# Editing a minibinder against a HotDog ACOT-type protein

The target is a HotDog ACOT-type domain-containing protein from Bacillota, possibly a single domain of it: MNRISNNKFEKKITENMLNYYDLLHGGEAFKIMDATAGYISREFVNGKTVTKAAKEVVYHNSSYLGETVVSQGEIVKVGRTSMEVYVENRIRERDNILITSATFVMVSVDNDFRPKEIKKRSKVN

The starting design is an 89-residue minibinder: DDDIRRMQTIPAPDSDLTEEELEELQEELEEKAEYYAERLKEASEEEREEIAEEFEEWLEEFREEAGGNLLILVKLRVNGKVLVDIYMN

Here is the predicted structure of the unmutated complex.
Amino acid sequence: MNRISNNKFEKKITENMLNYYDLLHGGEAFKIMDATAGYISREFVNGKTVTKAAKEVVYHNSSYLGETVVSQGEIVKVGRTSMEVYVENRIRERDNILITSATFVMVSVDNDFRPKEIKKRSKVN
Amino acid sequence: DDDIRRMQTIPAPDSDLTEEELEELQEELEEKAEYYAERLKEASEEEREEIAEEFEEWLEEFREEAGGNLLILVKLRVNGKVLVDIYMN
Repeated sequence: MNRISNNKFEKKITENMLNYYDLLHGGEAFKIMDATAGYISREFVNGKTVTKAAKEVVYHNSSYLGETVVSQGEIVKVGRTSMEVYVENRIRERDNILITSATFVMVSVDNDFRPKEIKKRSKVN
Repeated sequence: DDDIRRMQTIPAPDSDLTEEELEELQEELEEKAEYYAERLKEASEEEREEIAEEFEEWLEEFREEAGGNLLILVKLRVNGKVLVDIYMN
């Protein structure tokens, strides 16, 4: 279904991504979600974006070495220069069980990294 | 690989649409966007412009019928080429 972006990002969990308990490190899970939000936001604005904030970061379930993280996101809010992208990480091998979720505030920026208005557009080719 | 279909209805900041109404609108948009994506995929390059313009006209009416309470974004990429790139606010 297309409400969650068909831009799926897959990352296999390797040893260097594990925490002290041999579980996927929370920071690595966050990094995957931030990258997903970055791609989606850049695709939307056809330009540069930066992460301003992450809201409601939740670690629902643990994940383990060798499992495949599938990350997907959806734009849920659009403001003048910013947008919010909701992102979920799931594990392919365990019936797409939800492991982490967050909402990222992404800001459209110009080449000097100053906020740039997200303007309406109509491009039909 | 790059056949991207992003089609979302997003309530405007002060929208009074219910969650149920938003879901129905989203489903309608998805249905129509999938129909146009398939037509664009099968069309010649000359036909694609006309089909995409027809879709944009439908989107304008769709948004007006919802009372202008929606932001609409649609991006359709076929064979690596962006054929529709619309943000209505």

The site comprises a target helix bearing I40, E43 and F44, the adjoining loop at N46, a strand from E74 to V78, the N-terminal segment, and the C-terminal stretch from I118 to N125. The binder's first strand meets target E74 and I75, its second faces target E43, F44 and V78, and its third pairs with the target backbone at R121 and K123. Its first and second helices reach the target's N and C termini, respectively.

All structures and effects described here come from computation and remain untested by experiment. Each variant is compared with the parent, the best design up to that point. Target residues are labelled as such, and all others belong to the binder.

## 1. Q8K + E30W

With Q8K + E30W, predicted affinity falls sharply. In the parent, Q8 on the first strand rests against target E74 and I75 and hydrogen-bonds to the latter's backbone. E30 on the first helix contacts target M1 and forms a salt bridge with target R3. Lysine cannot reproduce an amide's bonding pattern and tryptophan has no negative charge, so either edit could be responsible. The variant cannot be placed reliably on the target, leaving its contacts unknown.

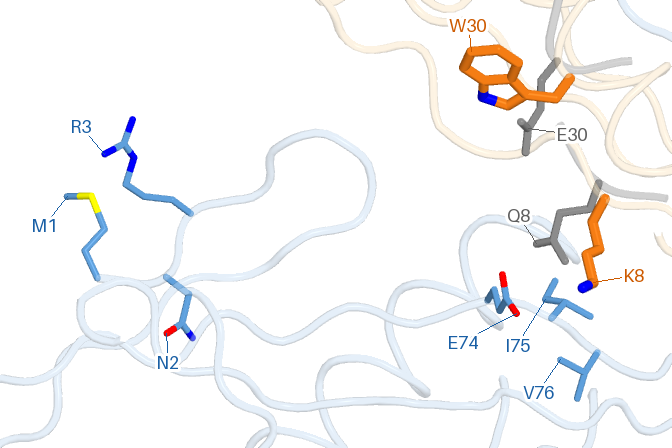
Q8K + E30W near target R3, E74 and I75, with old side chains in gray, new ones in orange and target residues in blue, as in all close-ups. Dashes in these pictures mark polar contacts in a single prediction; the text goes by what most predictions agree on, which may be fewer bonds.

## 2. E23P + E30R

Predicted affinity falls with E23P + E30R. Both positions lie in the first helix. E23 has no stable target contact, and P23 only grazes target N2. R30 gives up the contacts with target M1 and R3, including the salt bridge, and just brushes target I4. The charge reversal may contribute, but so may proline, which lacks the backbone NH that a helix needs.

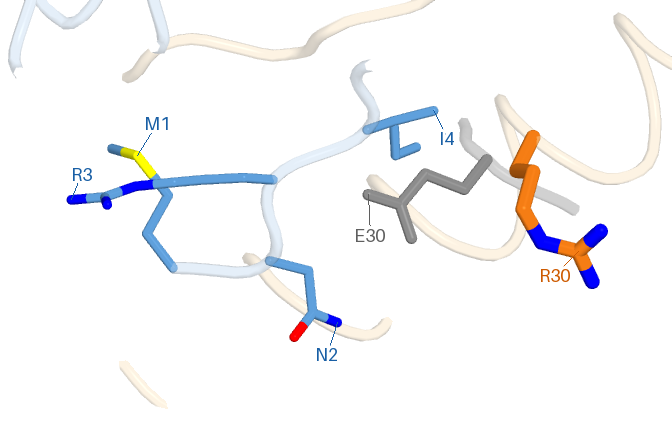
E30R beside target M1, N2, R3 and I4.

## 3. V82S + N89F

V82S + N89F brings a large fall in predicted affinity. V82 on the third strand and N89 at the chain end have only marginal contact with target N125 and K120, respectively, and the variant has no dependable binding pose. Such light contacts do not explain the result. Serine may weaken the strand, or phenylalanine may fit poorly at the charged rim.

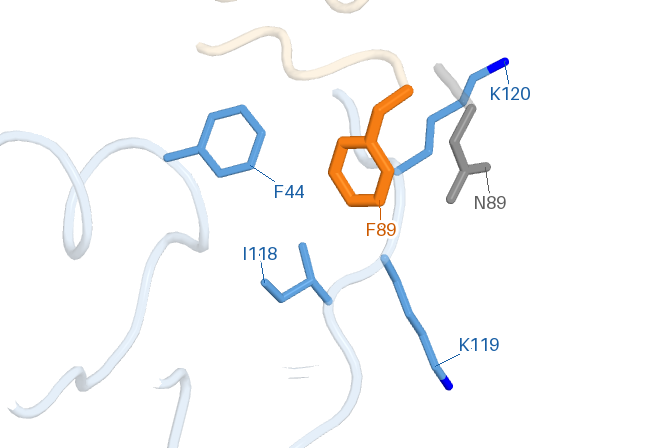
N89F near target F44, I118, K119 and K120.

## 4. E56H + Y87D

For E56H + Y87D, predicted affinity falls steeply. E56 on the second helix lies against target S122. Y87 on the third strand nestles among target F44, V78, I118, K119 and K120, while its backbone pairs with target R121. Aspartate would replace a broad aromatic surface with a small charge beside nonpolar groups. This is the likelier cause, although the edits are not separated and the variant's placement is uncertain.

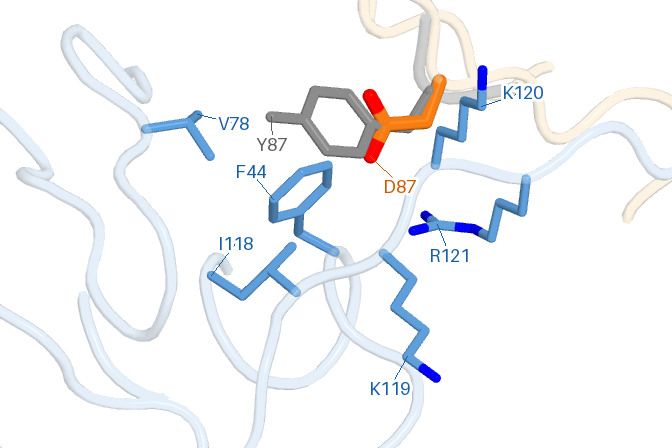
Y87D, overlaid on the parent's pose, among target F44, V78 and I118 to R121.

## 5. I86V

Predicted affinity rises with I86V. This third-strand position only skims target R121 and S122, and valine extends that light contact to target K123 and V124. Elsewhere, L73 gains packing on target I75, V84 meets target V124, and N89 hydrogen-bonds to target K120, while R77 loses its salt bridge with target E43. Valine keeps the β-branching that suits a strand, and its smaller size may let the sheet settle more closely against the target. I86V is carried forward.

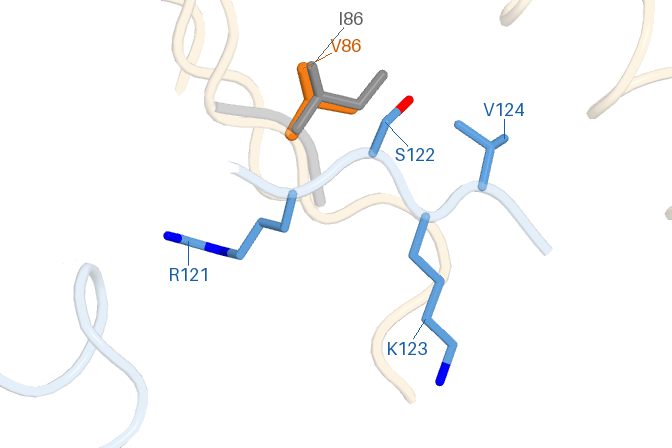
I86V alongside target R121 to V124.

## 6. E49K + E56L

E49K + E56L gives a rise in predicted affinity. Both positions are on the second helix. Residue 49 makes no lasting target contact before or after the edit. E56 lies against target V124 in this parent, and L56 covers both target S122 and V124. Leucine plausibly suits the nonpolar valine better than a carboxylate does, though a contribution from K49 cannot be excluded.

R6 also trades its hydrogen bond to target N7 for packing on target I75, and the recently gained V84 and N89 contacts lapse. Both edits join I86V in the parent.

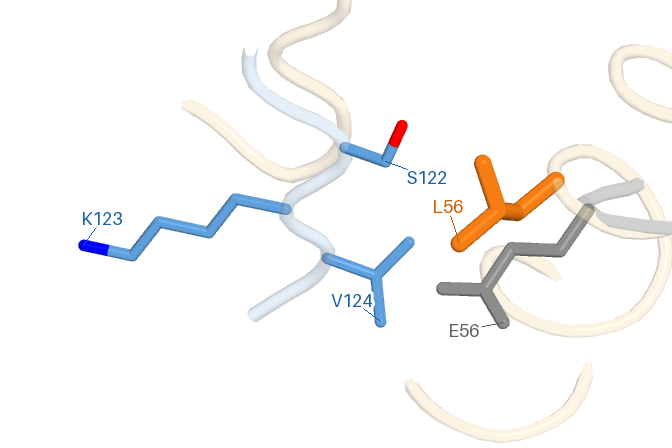
E56L beside target S122, K123 and V124.

## 7. Q8M

With Q8M, predicted affinity falls. Methionine lies against target E74 and I75 but cannot donate glutamine's hydrogen bond to the target I75 backbone. Nearby, binder I4 gains contact with target E43, and R6 leaves target I75. This single edit suggests that satisfying the exposed edge of the target strand is worth more here than added nonpolar contact. Q8 is retained.

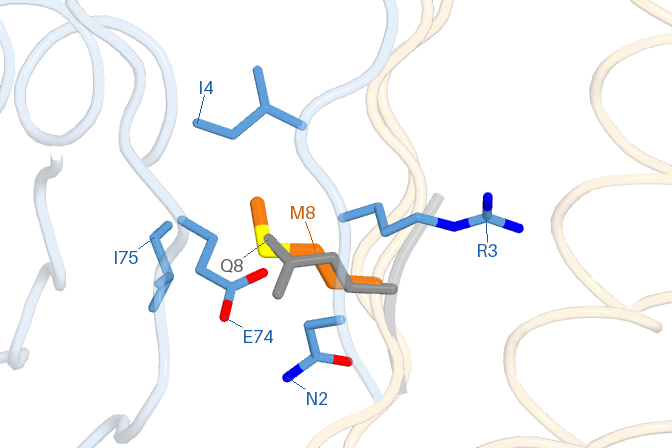
Q8M near target E74, I75 and N2 to I4.

## 8. E30R

Predicted affinity is essentially unchanged by E30R. In the current parent, E30 only grazes target R3, without the starting salt bridge, and R30 has no persistent target contact. There is apparently little left to lose. This makes proline a stronger suspect in variant 2, although that parent still had the salt bridge. The edit is not adopted.

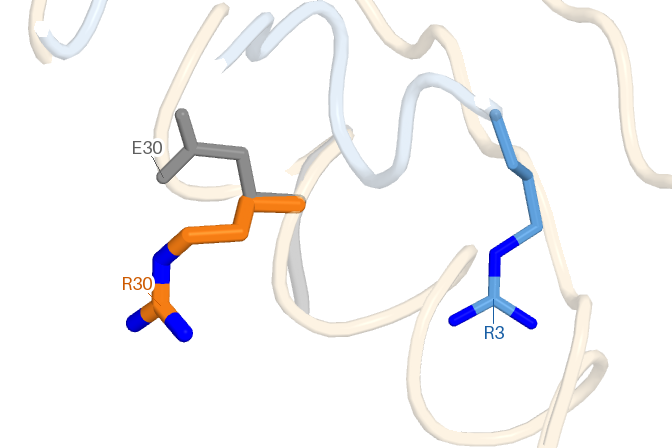
E30R near target R3.

## 9. D2N + L71R

D2N + L71R leads to a fall in predicted affinity. Binder residue 2, in the opening loop, loses a faint contact with target N6. On the second strand, L71 packs against target V78, whereas R71 hydrogen-bonds to that residue's backbone. R6 also loses contact with target I75. The new bond may not repay the loss of a leucine–valine contact, but the share due to D2N is unknown.

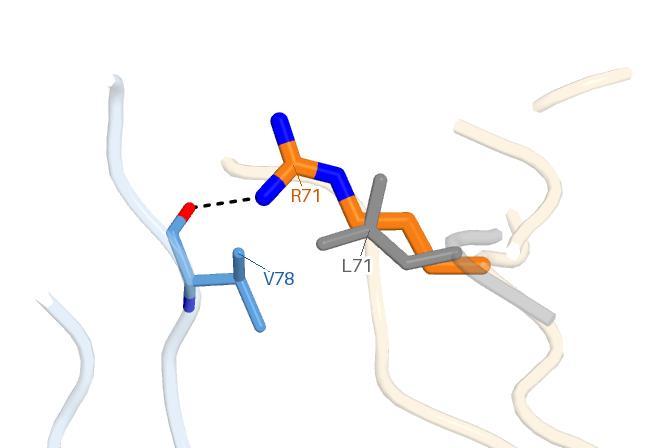
L71R beside target V78.

## 10. R5A + E23R

R5A + E23R leaves predicted affinity about level. Residue 5 on the first strand hydrogen-bonds to target N7 through its backbone, which alanine does equally well. Residue 23 loses only a glancing contact with target M1. Neither original side chain appears to contribute much, and the parent stays as it is.

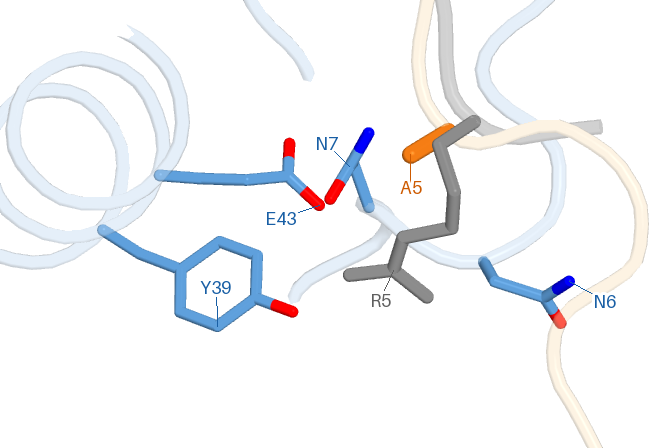
R5A near target N6, N7, Y39 and E43.

## 11. E23Q + M88K

Predicted affinity falls for E23Q + M88K. Q23 loses the slight contact with target M1, while K88 on the third strand skims target K120, R121 and S122 much as methionine does. R6, L56 and L71 lose their packing on target I75, S122 and V78, respectively, although binder I4 gains contact with target E43 and N89 bonds to target K120. Since position 23 accepts arginine in variant 10, the added positive charge beside a basic target segment is the likelier problem.

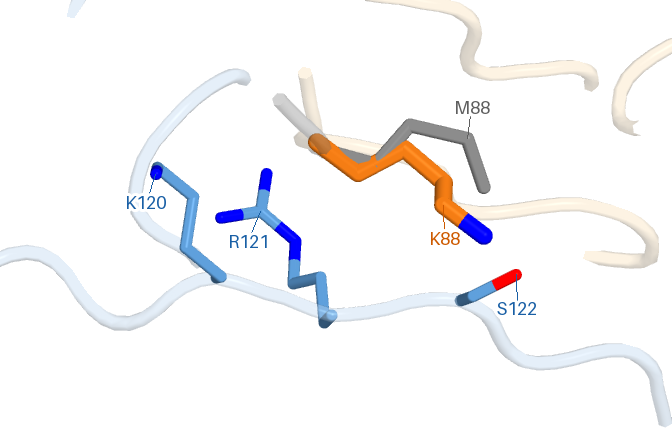
M88K alongside target K120, R121 and S122.

## 12. Q26L + A52V

With Q26L + A52V, predicted affinity falls markedly. Q26 on the first helix rests on target R3, and A52 on the second rests on target V124. Neither replacement keeps a stable target contact. L83 loses its backbone hydrogen bond with target N125, and R6 and L56 leave target I75 and S122. Valine may be too bulky for the space alanine fills, displacing the target's tail, while leucine may suit the polar N terminus poorly. Their effects are not separated.

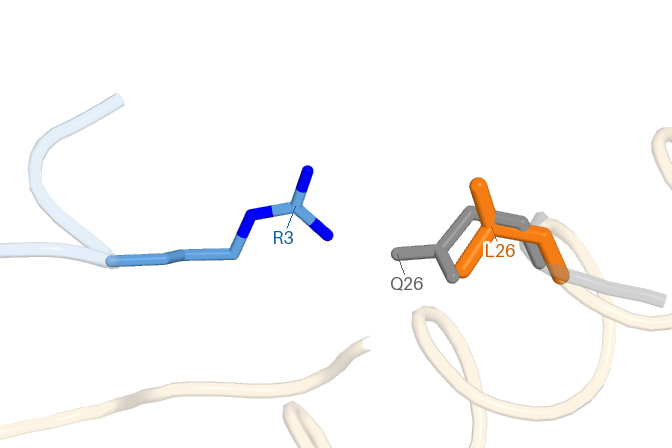
Q26L near target R3.

## 13. E30Q + L73N

Predicted affinity falls with E30Q + L73N. Residue 30 brushes target R3 both before and after. On the second strand, L73 spans target F44 and I75, but N73 reaches only the phenylalanine. K75 also stops packing against target E43, and R6 against target I75. Given the neutral result for E30R alone, the probable cause is a polar amide placed on a hydrophobic patch.

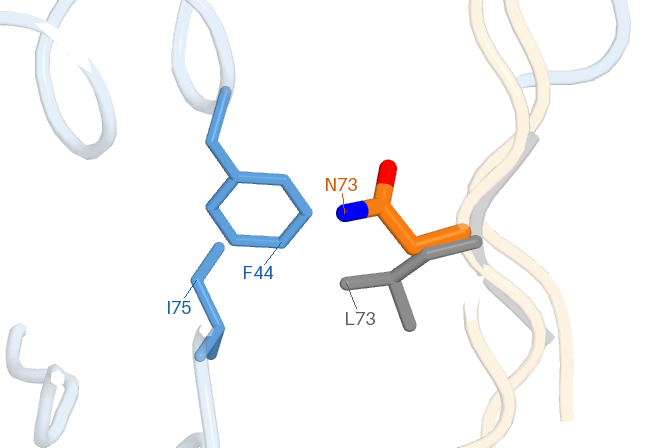
L73N beside target F44 and I75.

## 14. V86L + M88I

V86L + M88I produces a large fall in predicted affinity. Both third-strand residues keep their light contacts, 86 with target R121 and S122, and 88 with target K120 to S122. The losses lie elsewhere, as R6, L56 and L71 disengage from target I75, S122 and V78. Local contacts therefore do not explain the outcome. Altered packing within the binder may shift the sheet, which would fit the preference for the smaller residue at 86 in variant 5, but M88I may also matter.

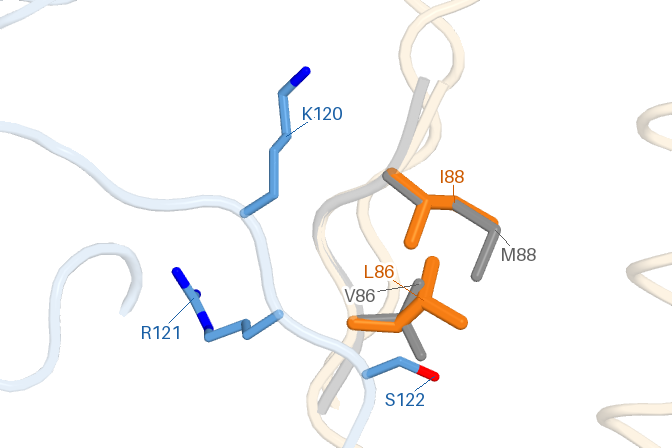
V86L + M88I alongside target K120, R121 and S122.

## 15. D1L + D85S

For D1L + D85S, predicted affinity falls sharply. D1, at the binder's tip, scarcely reaches target N6. D85 on the third strand hydrogen-bonds to target N46, forms a salt bridge with target R121 and pairs its backbone with target K123. Serine is shorter and uncharged, so loss of this side-chain network is the likely explanation. The inference rests on the parent's contacts, since no trustworthy pose emerges for the variant.

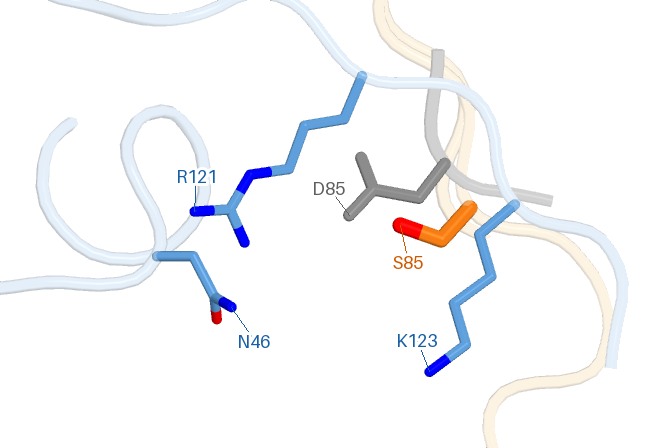
D85S among target N46, R121 and K123.

## 16. R6M + M7Y

Predicted affinity rises with R6M + M7Y. On the first strand, R6 packs against target I75, whereas M6 lightly touches target S5, I40, E43 and F44. Residue 7 has no steady partner on the target as either methionine or tyrosine. Binder I4 gains packing on target E43, while L56 loses it on target S122 and K75 on target E43.

The contacts offer no clear explanation. Methionine may suit the nonpolar surroundings of target I40 and F44, or tyrosine may stabilize the binder's sheet. Both edits are kept.

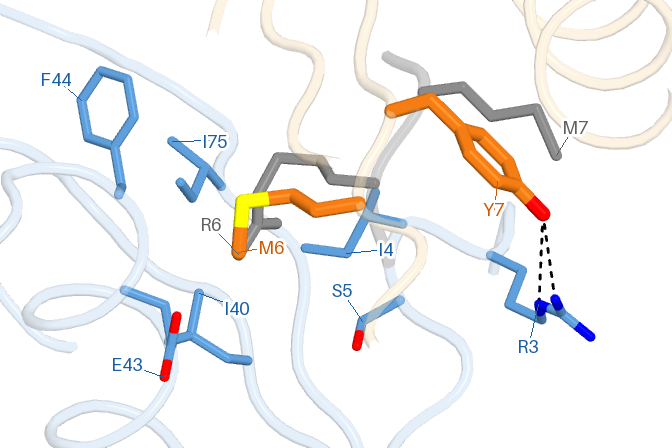
R6M + M7Y near target R3 to S5, I40, E43, F44 and I75.

## The resulting design

Variant 16 is the best overall, carrying R6M + M7Y + E49K + E56L + I86V: DDDIRMYQTIPAPDSDLTEEELEELQEELEEKAEYYAERLKEASEEERKEIAEEFLEWLEEFREEAGGNLLILVKLRVNGKVLVDVYMN

Its predicted affinity is far above that of the starting design, and its interface is modelled with confidence. In this complex, K49 reaches target V124 and N125, Q26 rests on target N2, and K75 and R77 both form salt bridges with target E43.

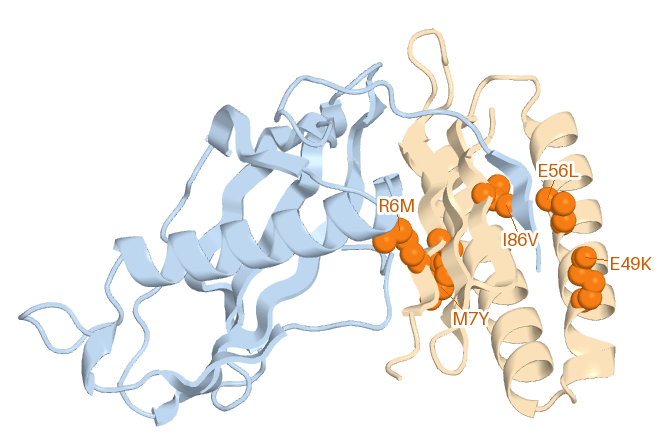
The whole final complex, with the target in pale blue, the binder in pale orange and side chains that differ from the start as orange spheres.

## What the target wants from a binder

The predictions favor a binder strand that pairs with the target's C-terminal backbone, here through L83, D85 and Y87. Its side chains appear to need a carboxylate at 85, for target N46 and R121, and a large aromatic ring at 87, for the pocket around target F44, V78 and I118. Beside it, leucines at 71 and 73 cover target V78, F44 and I75, and basic residues at 75 and 77 complement target E43. Position 8 favors glutamine, which bonds to the target I75 backbone.

Around target V124, the favored arrangement is a small residue at 52 and leucine at 56, with valine at 86 on the nearby strand. M6 and Y7 are favored as a pair, while the side chains at 5, 23 and 30 appear more tolerant. Only the preferences at 8 and 86 and the tolerance at 30 rest on single edits, and the rest are inferred from paired edits or contacts.

The predictions argue against polar or charged replacements at 71, 73 and 87, removal of the charge at 85, and loss of the amide at 8. They also caution against extra bulk at 52 or 86, lysine at 88, and proline in the first helix.